Client: I have two sequences to discuss, and I want to know what makes the second a better partner for the first.
Target, an acetyltransferase from Paucilactobacillus, possibly one domain of it: MSDEVNFDIANKKDAAKVLGLLRALQVESTTFTISPEFATLTVDDEADNIDKISQTDDNLILLAWLDGEPIGIVTVSRVPGSPLGELGLAVRKAYWHQGLGTALVDEALNWGWGCNYSSLIGLKLDVMIDNIHAIQLYQKMGFKEIETHTVSKDHRQVEVQNMEIMF
Starting binder, an 81-residue minibinder: MALTEDEARAIIERNRAEAPAVRAELEAEDDADLSGVDFEAKVIPLDDDPDALVVVVRYPFRDPATGRRRSRATVYMKLRR

A model of the two together, with the target as the first chain:
Amino acid sequence: MSDEVNFDIANKKDAAKVLGLLRALQVESTTFTISPEFATLTVDDEADNIDKISQTDDNLILLAWLDGEPIGIVTVSRVPGSPLGELGLAVRKAYWHQGLGTALVDEALNWGWGCNYSSLIGLKLDVMIDNIHAIQLYQKMGFKEIETHTVSKDHRQVEVQNMEIMF
Amino acid sequence: MALTEDEARAIIERNRAEAPAVRAELEAEDDADLSGVDFEAKVIPLDDDPDALVVVVRYPFRDPATGRRRSRATVYMKLRR
Repeated sequence: MSDEVNFDIANKKDAAKVLGLLRALQVESTTFTISPEFATLTVDDEADNIDKISQTDDNLILLAWLDGEPIGIVTVSRVPGSPLGELGLAVRKAYWHQGLGTALVDEALNWGWGCNYSSLIGLKLDVMIDNIHAIQLYQKMGFKEIETHTVSKDHRQVEVQNMEIMF
Repeated sequence: MALTEDEARAIIERNRAEAPAVRAELEAEDDADLSGVDFEAKVIPLDDDPDALVVVVRYPFRDPATGRRRSRATVYMKLRR
């Protein structure tokens, strides 16, 4: 009676579905880590991006698949000049608050901790300060609050909590 | 609506019984000697309901194209739509 959600690293052949996922997430207004520039990417652009990322050591695109469709994504992106990776997370709205986000972050941490080719020493993220549920989720998983700062998003100022975890 | 402890236990025991066959299909080399990477099942309790659980099952393997240690994960959960 359980659903089976498969986590797998994105492959360039997944590009069309990844774009579809990102565009759906953009409409659902999930996080600021999903940039409006995704609306202009072609399938070929996204396939090239996935392929380029797959050849690096410190970056991750991990998808959650249900019944052949992607319903969530977690990313790690190496921060230039830093030994940390930036975590991005988004889940389709229909699946919020059911543990999928926790499982995706746990898998990204498992990747970072157990990776035999990455040089990252930890992860960082920004989360809107009023998103108490997400902050509590990250704290439970071991992220520490570092500082708050203001960012510009869609012509408005939003306050974010920077959080970090060391492997 | 989420998995109970009994359901999580049944999922873990089923995967434990299947693990040798799944692992044999996934592993190509002895890179499984990497410390801390084995078959594993992890129960993640949901804070809103202490009886509600998500079960993560991982099978480690070595990617034959790159030599990188990787894993496949299946997450068992009850989803509402």
Where do they meet?

Consultant: The third strand of the binder lies along a strand near the target's N-terminus. Binder residues Ala73, Val75 and Met77 pair backbone to backbone with the target's Phe7, Val5 and Asp3. On one side, the binder's Lys42 and Arg58 face the acidic target residues Asp106 and Glu107, and its Arg68 reaches the target's Asp57. Near the binder's C-terminus, Leu79 sits among the target's Asp3, Leu66, Tyr95 and Gln98. The structures are models, and whether a swap helps, hurts or leaves binding alone is also a computed judgement, not a laboratory result. Each candidate is compared with the parent sequence, meaning the best design so far.

Client: Start with Leu79, in the loop after strand three. What does leucine 79 to histidine do?

Consultant: Predicted affinity falls, so the parent sequence stays. Leu79 touches the target's Asp3, Leu66, Tyr95 and Gln98, and its backbone hydrogen-bonds to Asp3. His79 keeps Tyr95 and Gln98 and gains hydrogen bonds to Gln98, but loses Asp3 and Leu66. The likely reason is that a polar ring replaces a greasy side chain beside Leu66.

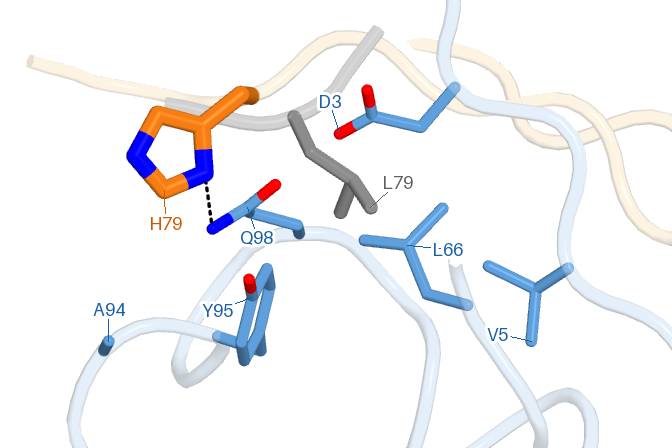
Leucine 79 to histidine, old side chain gray and new one orange, with the target's Asp3, Val5, Leu66, Ala94, Tyr95 and Gln98 in blue. Dashes in these pictures mark polar contacts in a single prediction; a bond that most other predictions lack is treated as absent in the text.

Client: Another candidate pairs glutamate 40 to aspartate, on strand one, with lysine 78 to methionine, in the loop beside Leu79. Does the pair help?

Consultant: The pair is predicted to be deleterious, and the parent sequence is kept. Glu40 only grazes the target's Asn110, and the shorter Asp40 has no lasting contact. Lys78 lies lightly against Met1, Ser2, Asp3 and Gln98 of the target; Met78 settles on Met1 and Ser2. Losing a positive charge near Asp3 may matter, but the two swaps cannot be separated here.

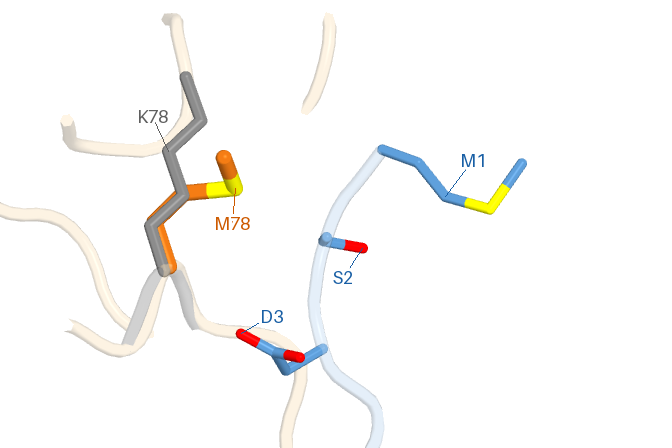
Lysine 78 to methionine, with the target's Met1, Ser2 and Asp3.

Client: Val75 is in the middle of strand three, its side chain against the target's Phe7 and Ala103. What about valine 75 to lysine?

Consultant: Predicted affinity falls sharply, and the swap is not carried forward. Val75 pairs with the backbone of the target's Val5 while its side chain covers Phe7 and Ala103. For Lys75 the model offers no placement worth trusting, so its new contacts are unknown. A long, charged chain is probably a poor replacement for a compact hydrophobic one here.

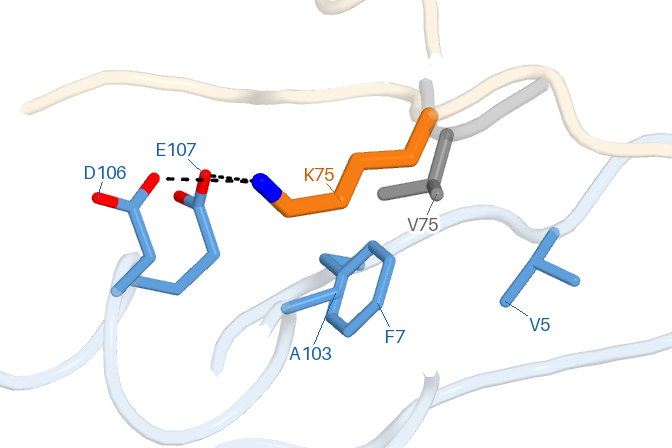
Valine 75 to lysine, with the target's Val5, Phe7, Ala103, Asp106 and Glu107.

Client: Back to position 78, this time alone: lysine 78 to leucine?

Consultant: This one is predicted to be deleterious too, so Lys78 remains in the parent sequence. The lysine's light contacts with the target's Met1, Ser2, Asp3 and Gln98 give way to a firmer one with Ser2 alone, and the neighbouring Met77 loses its contact with Gly99. As with methionine, the loss of positive charge near Asp3 is a plausible cause.

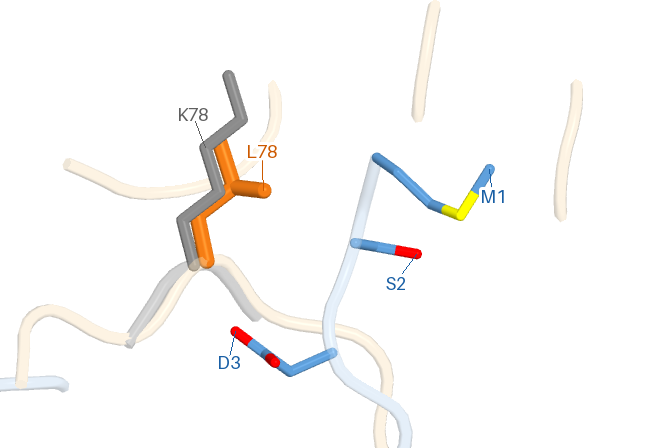
Lysine 78 to leucine, with the target's Met1, Ser2 and Asp3.

Client: Arg80, near the C-terminus, rests on the target's Gln98 and hydrogen-bonds to it through its backbone. What happens with arginine 80 to glutamine?

Consultant: Essentially nothing: the swap is predicted to be neutral, and the parent sequence is unchanged. Gln80 keeps the backbone hydrogen bond to Gln98 but loses the side-chain contact. A few contacts made by Lys42, Ala73 and Met77 also drop out of the model, without a visible cost. The backbone bond, which survives, may be the part that counts.

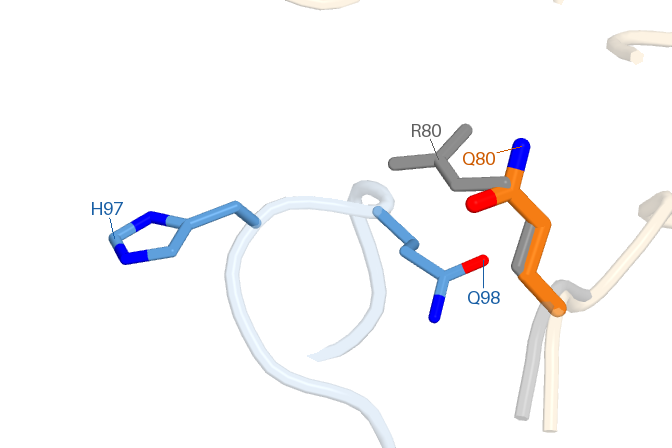
Arginine 80 to glutamine, with the target's His97 and Gln98.

Client: Arg68, on strand three, has a salt bridge with the target's Asp57. How does arginine 68 to aspartate fare?

Consultant: Predicted affinity falls, and Arg68 stays. The arginine also hydrogen-bonds to the backbone of the target's Ser54 and Thr56 and lies against Tyr117. Asp68 holds on to none of this. The probable reason is charge: an acid now faces the target's own acid, Asp57.

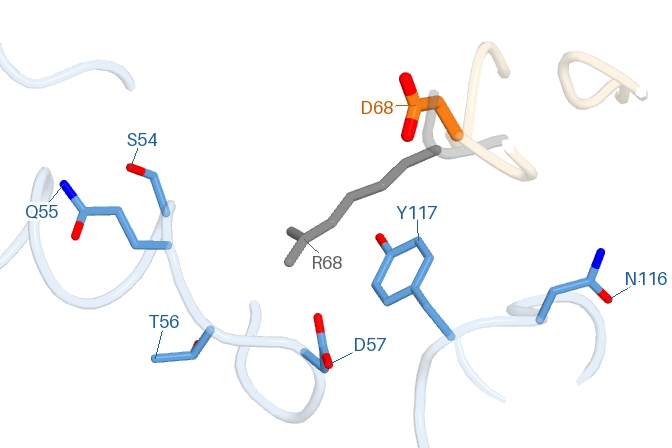
Arginine 68 to aspartate, with the target's Ser54, Gln55, Thr56, Asp57, Asn116 and Tyr117.

Client: Position 79 again, with a larger ring: leucine 79 to tyrosine?

Consultant: The swap is predicted to be strongly deleterious, so the parent sequence keeps Leu79. Tyr79 still touches the target's Asp3, Leu66 and Tyr95, but its backbone hydrogen bond moves from Asp3 to Gln98. Nearby, Arg81 loses its salt bridge with Asp3, while Ile44 gains contact with Thr102 and Ala103. The ring is perhaps too bulky for a site that leucine fits.

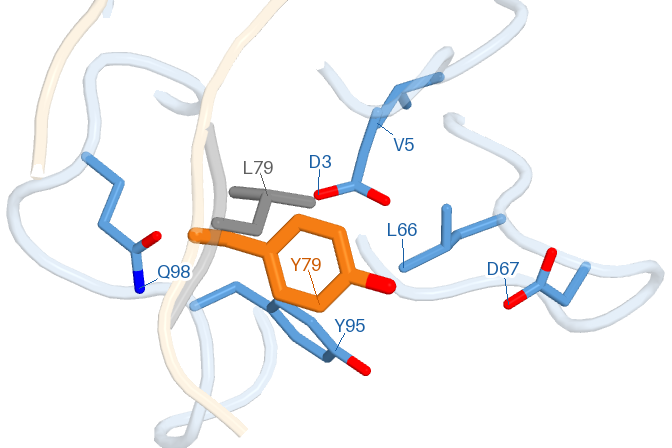
Leucine 79 to tyrosine, with the target's Asp3, Val5, Leu66, Asp67, Tyr95 and Gln98.

Client: And the same tyrosine combined with glycine 67 to tryptophan, at the start of strand three, where Gly67 brushes the target's Asn116?

Consultant: Predicted affinity again falls steeply, and neither swap is adopted. The model gives no reliable position for Trp67 or Tyr79, so there are no new contacts to interpret. Leucine 79 to tyrosine is already strongly unfavourable by itself, which leaves the effect of the tryptophan unknown.

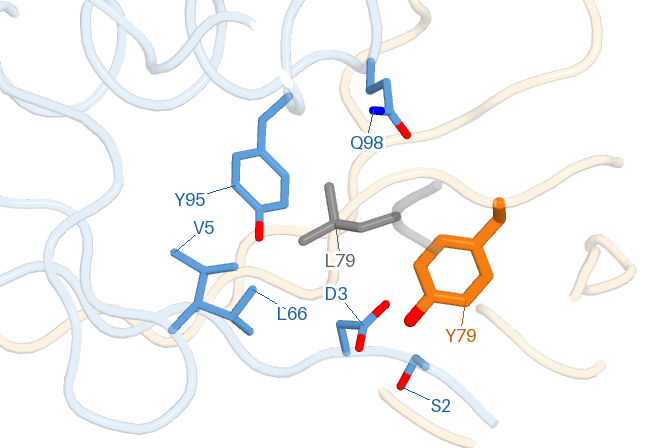
Leucine 79 to tyrosine, laid onto the earlier design's pose, with the target's Ser2, Asp3, Val5, Leu66, Tyr95 and Gln98.

Client: The target's Asp3 is acidic. Could a basic residue use it: leucine 79 to arginine?

Consultant: It does use it, yet predicted affinity falls and the parent sequence stands. Arg79 forms a salt bridge with Asp3 and a hydrogen bond to Tyr95, and still lies against Gln98. It gives up Leu66, however, and Met77 and Arg80 each lose contacts nearby. The new charge pair apparently does not repay the lost greasy contact.

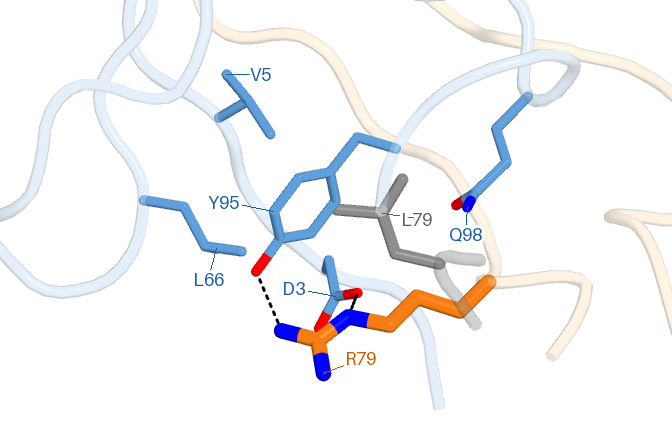
Leucine 79 to arginine, with the target's Asp3, Val5, Leu66, Tyr95 and Gln98.

Client: Asp48 is in the loop between strands one and two, just touching the target's His133. What about aspartate 48 to tyrosine?

Consultant: The swap is predicted to be neutral, so nothing changes in the parent sequence. Tyr48 turns to a different histidine, His97, and Arg80 loses its side-chain contact with Gln98. One slight contact is exchanged for another, which may be why the balance barely moves.

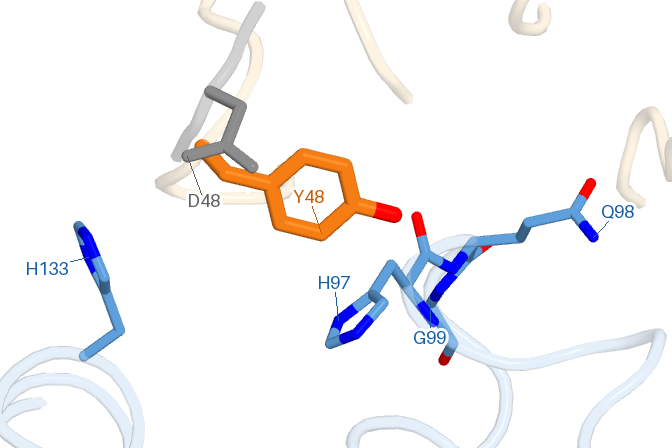
Aspartate 48 to tyrosine, with the target's His97, Gln98, Gly99 and His133.

Client: If lysine is too different at position 75, what of something small: valine 75 to serine?

Consultant: Predicted affinity drops by a wide margin here as well, and Val75 is retained. Ser75 keeps the backbone pairing with the target's Val5 and still touches Phe7, but no longer reaches Ala103. So pairing alone does not seem to be enough; the position probably needs a hydrophobic side chain.

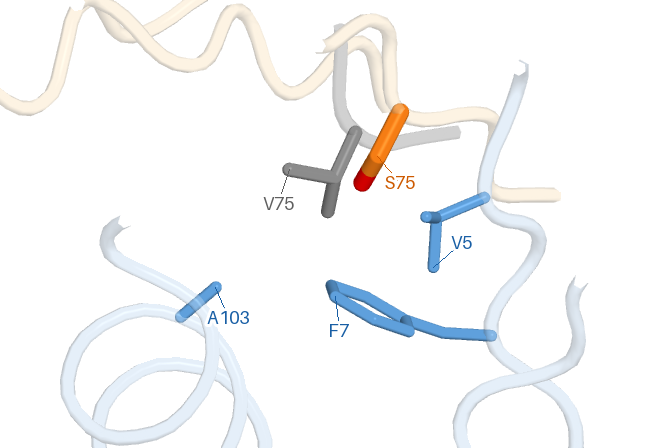
Valine 75 to serine, with the target's Val5, Phe7 and Ala103.

Client: Two residues back on the same strand, Ala73 pairs with the target's Phe7 and touches its side chain. What does alanine 73 to valine do?

Consultant: Predicted affinity rises, and the swap joins the parent sequence. Val73 keeps the pairing and the contact with Phe7, and adds one with the target's Glu107. Ile44 and Met77 each lose a contact, with Asp106 and Gly99. The larger hydrophobic side chain likely gains by covering more of the target.

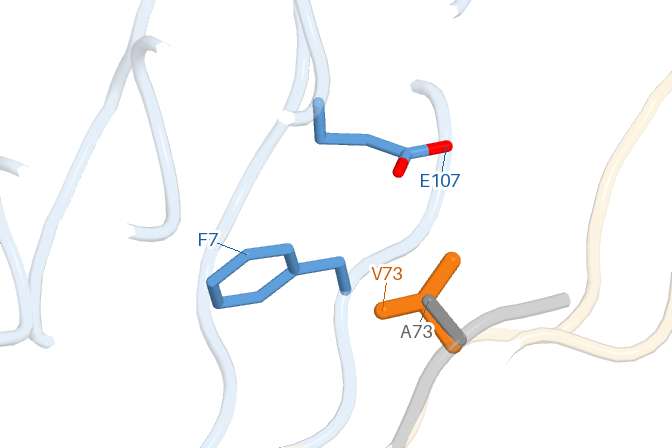
Alanine 73 to valine, with the target's Phe7 and Glu107.

Client: With Val73 in place, a candidate joins aspartate 47 to proline with proline 64 to arginine. Asp47 has a salt bridge with the target's Lys140; Pro64 is in a loop away from the target. The result?

Consultant: The pair is predicted to be beneficial, and both swaps enter the parent sequence. Pro47 gives up the salt bridge but lies against the target's Leu137 and Lys140, with a backbone hydrogen bond to Lys140. Nearby, Ile44 touches Asp106, Leu46 touches Gly99, and Asp48 hydrogen-bonds to His133. Arg64, like Pro64, has no lasting contact. The interface changes suit a hydrophobic residue beside Leu137, but neither swap is tested alone, so the credit stays shared.

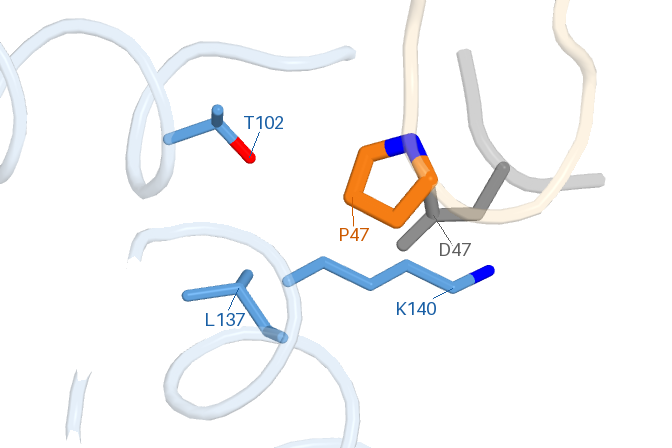
Aspartate 47 to proline, with the target's Thr102, Leu137 and Lys140.

Client: Now strand three's arginines together: arginine 68 to glutamine and arginine 69 to tryptophan. Arg69 hydrogen-bonds to the backbone of the target's Gly114 and, through its own backbone, to Asn116.

Consultant: Predicted affinity falls, and both arginines stay. Gln68 retains hydrogen bonds to Thr56 and Asp57 and the contact with Tyr117, but the salt bridge with Asp57 is gone. Trp69 loses both of Arg69's hydrogen bonds and only skims Asn116 and Tyr117. Lost charge at 68 is a reasonable suspect, though the pair does not show which swap does the harm.

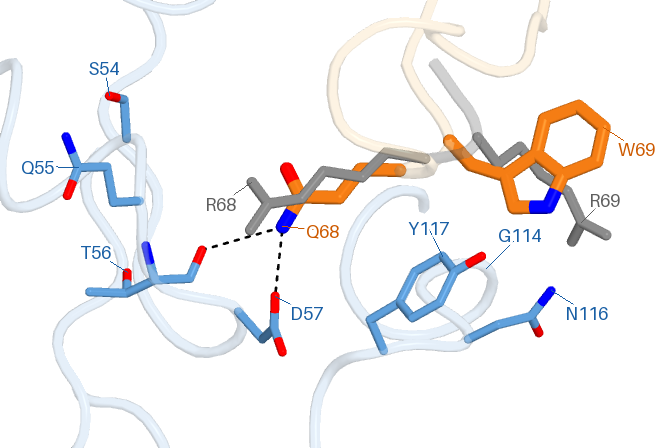
Arginine 68 to glutamine and arginine 69 to tryptophan, with the target's Ser54, Gln55, Thr56, Asp57, Gly114, Asn116 and Tyr117.

Client: Then position 69 alone, with arginine 69 to glutamine?

Consultant: It is predicted to be neutral, and the parent sequence does not change. Gln69 loses the side-chain hydrogen bond to Gly114, keeps the backbone one to Asn116, and adds a side-chain contact with Asn116. The arginine's reach to Gly114 seems dispensable.

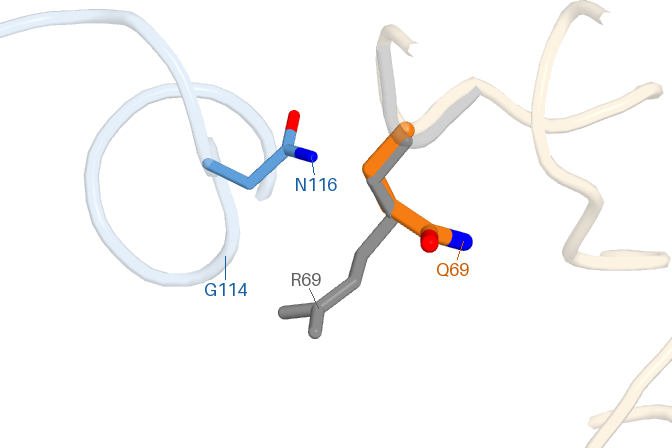
Arginine 69 to glutamine, with the target's Gly114 and Asn116.

Client: What about two conservative swaps, valine 56 to isoleucine on strand two and leucine 79 to isoleucine?

Consultant: Predicted affinity holds level, so the parent sequence is kept. Ile56 goes from grazing Glu107 to resting on the target's Ala103 and Asp106. Ile79 keeps the backbone bond to Asp3 and the contacts with Asp3, Leu66 and Tyr95, losing only Gln98. Both remain greasy, which may explain the small effect, though one swap could be masking the other.

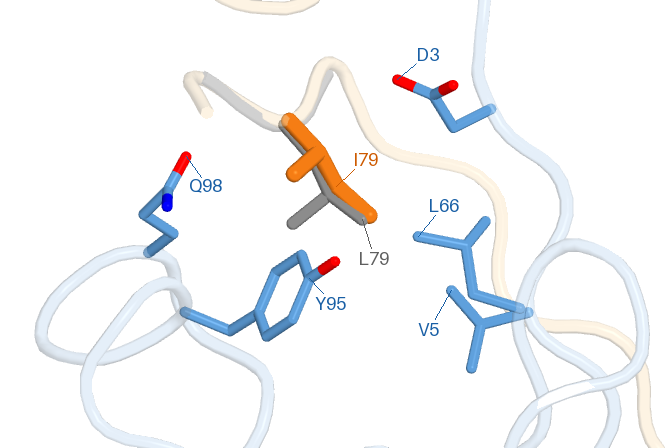
Leucine 79 to isoleucine, with the target's Asp3, Val5, Leu66, Tyr95 and Gln98.

Client: And a short polar residue at position 80: arginine 80 to threonine?

Consultant: Another swap predicted to be neutral, and Arg80 stays in the parent sequence. Thr80 keeps the backbone hydrogen bond to the target's Gln98 and adds one from its side chain, while Arg81 picks up contacts with Tyr95. As with glutamine, the surviving backbone bond may be what matters.

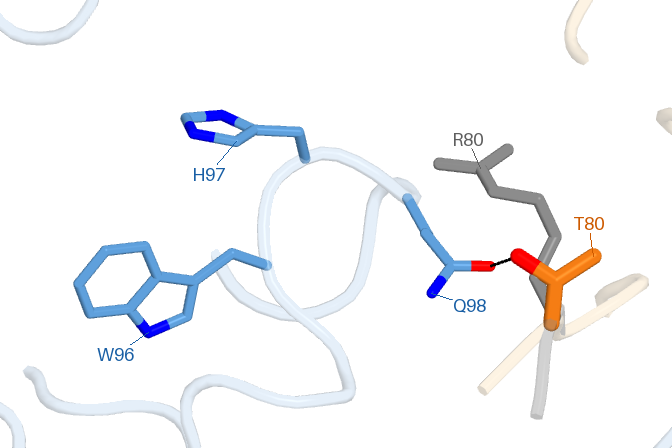
Arginine 80 to threonine, with the target's Trp96, His97 and Gln98.

Client: Consider two histidines at once: arginine 69 to histidine and leucine 79 to histidine.

Consultant: The pair is predicted to be strongly deleterious, and the parent sequence is untouched. His69 keeps both of the arginine's hydrogen bonds and adds contact with Asn116. His79 keeps Asp3 and Tyr95 but loses Leu66 and Gln98, and Arg58 loses its salt bridge with Asp106. Histidine 79 is unfavourable alone in the earlier parent, so it is a likely contributor; the share due to His69 is unresolved.

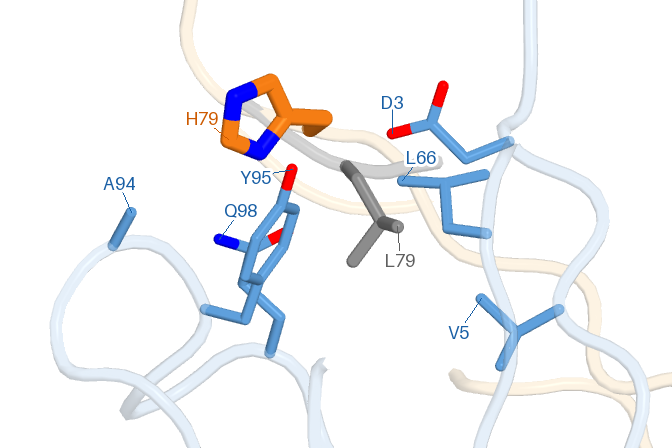
Leucine 79 to histidine, with the target's Asp3, Val5, Leu66, Ala94, Tyr95 and Gln98.

Client: Which design comes out best overall?

Consultant: The one carrying alanine 73 to valine, aspartate 47 to proline and proline 64 to arginine. Its predicted affinity is far above that of the starting binder, and its modelled interface is confident, though whether it really binds is unknown.
Best design: MALTEDEARAIIERNRAEAPAVRAELEAEDDADLSGVDFEAKVIPLPDDPDALVVVVRYPFRDRATGRRRSRVTVYMKLRR

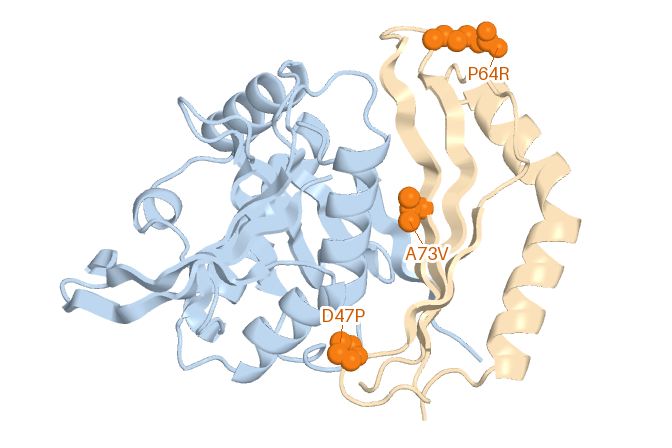
The whole final complex, target pale blue and binder pale orange, with the side chains that differ from the start as orange spheres.

Client: What does this target want from a binder?

Consultant: The predictions favor a strand that pairs with the target's residues 3 to 7 and carries compact hydrophobic side chains. Valine is preferred to alanine at 73, and at 75 it should stay, since both serine and lysine cost a great deal. Position 79 wants an aliphatic residue near Leu66: leucine serves, isoleucine seems tolerated alongside isoleucine 56, and histidine, arginine and tyrosine are best avoided.

Charge matters at the edges. Position 68 favors arginine facing Asp57; aspartate is unfavourable, and glutamine is doubtful because it is tried only with tryptophan 69. Lysine looks best kept at 78, where leucine is worse and methionine, tried only with aspartate 40, also loses. Lys42 and Arg58 suit acidic Asp106 and Glu107, but no swap tests them.

Proline at 47, beside Leu137 and Lys140, is promising, with the doubt that it arrives together with arginine 64. Positions 48, 69 and 80 are more forgiving: tyrosine is tolerated at 48, glutamine at 69, and glutamine or threonine at 80. The broader lesson is that a new polar contact does not make up for a lost hydrophobic one, as arginine 79 suggests.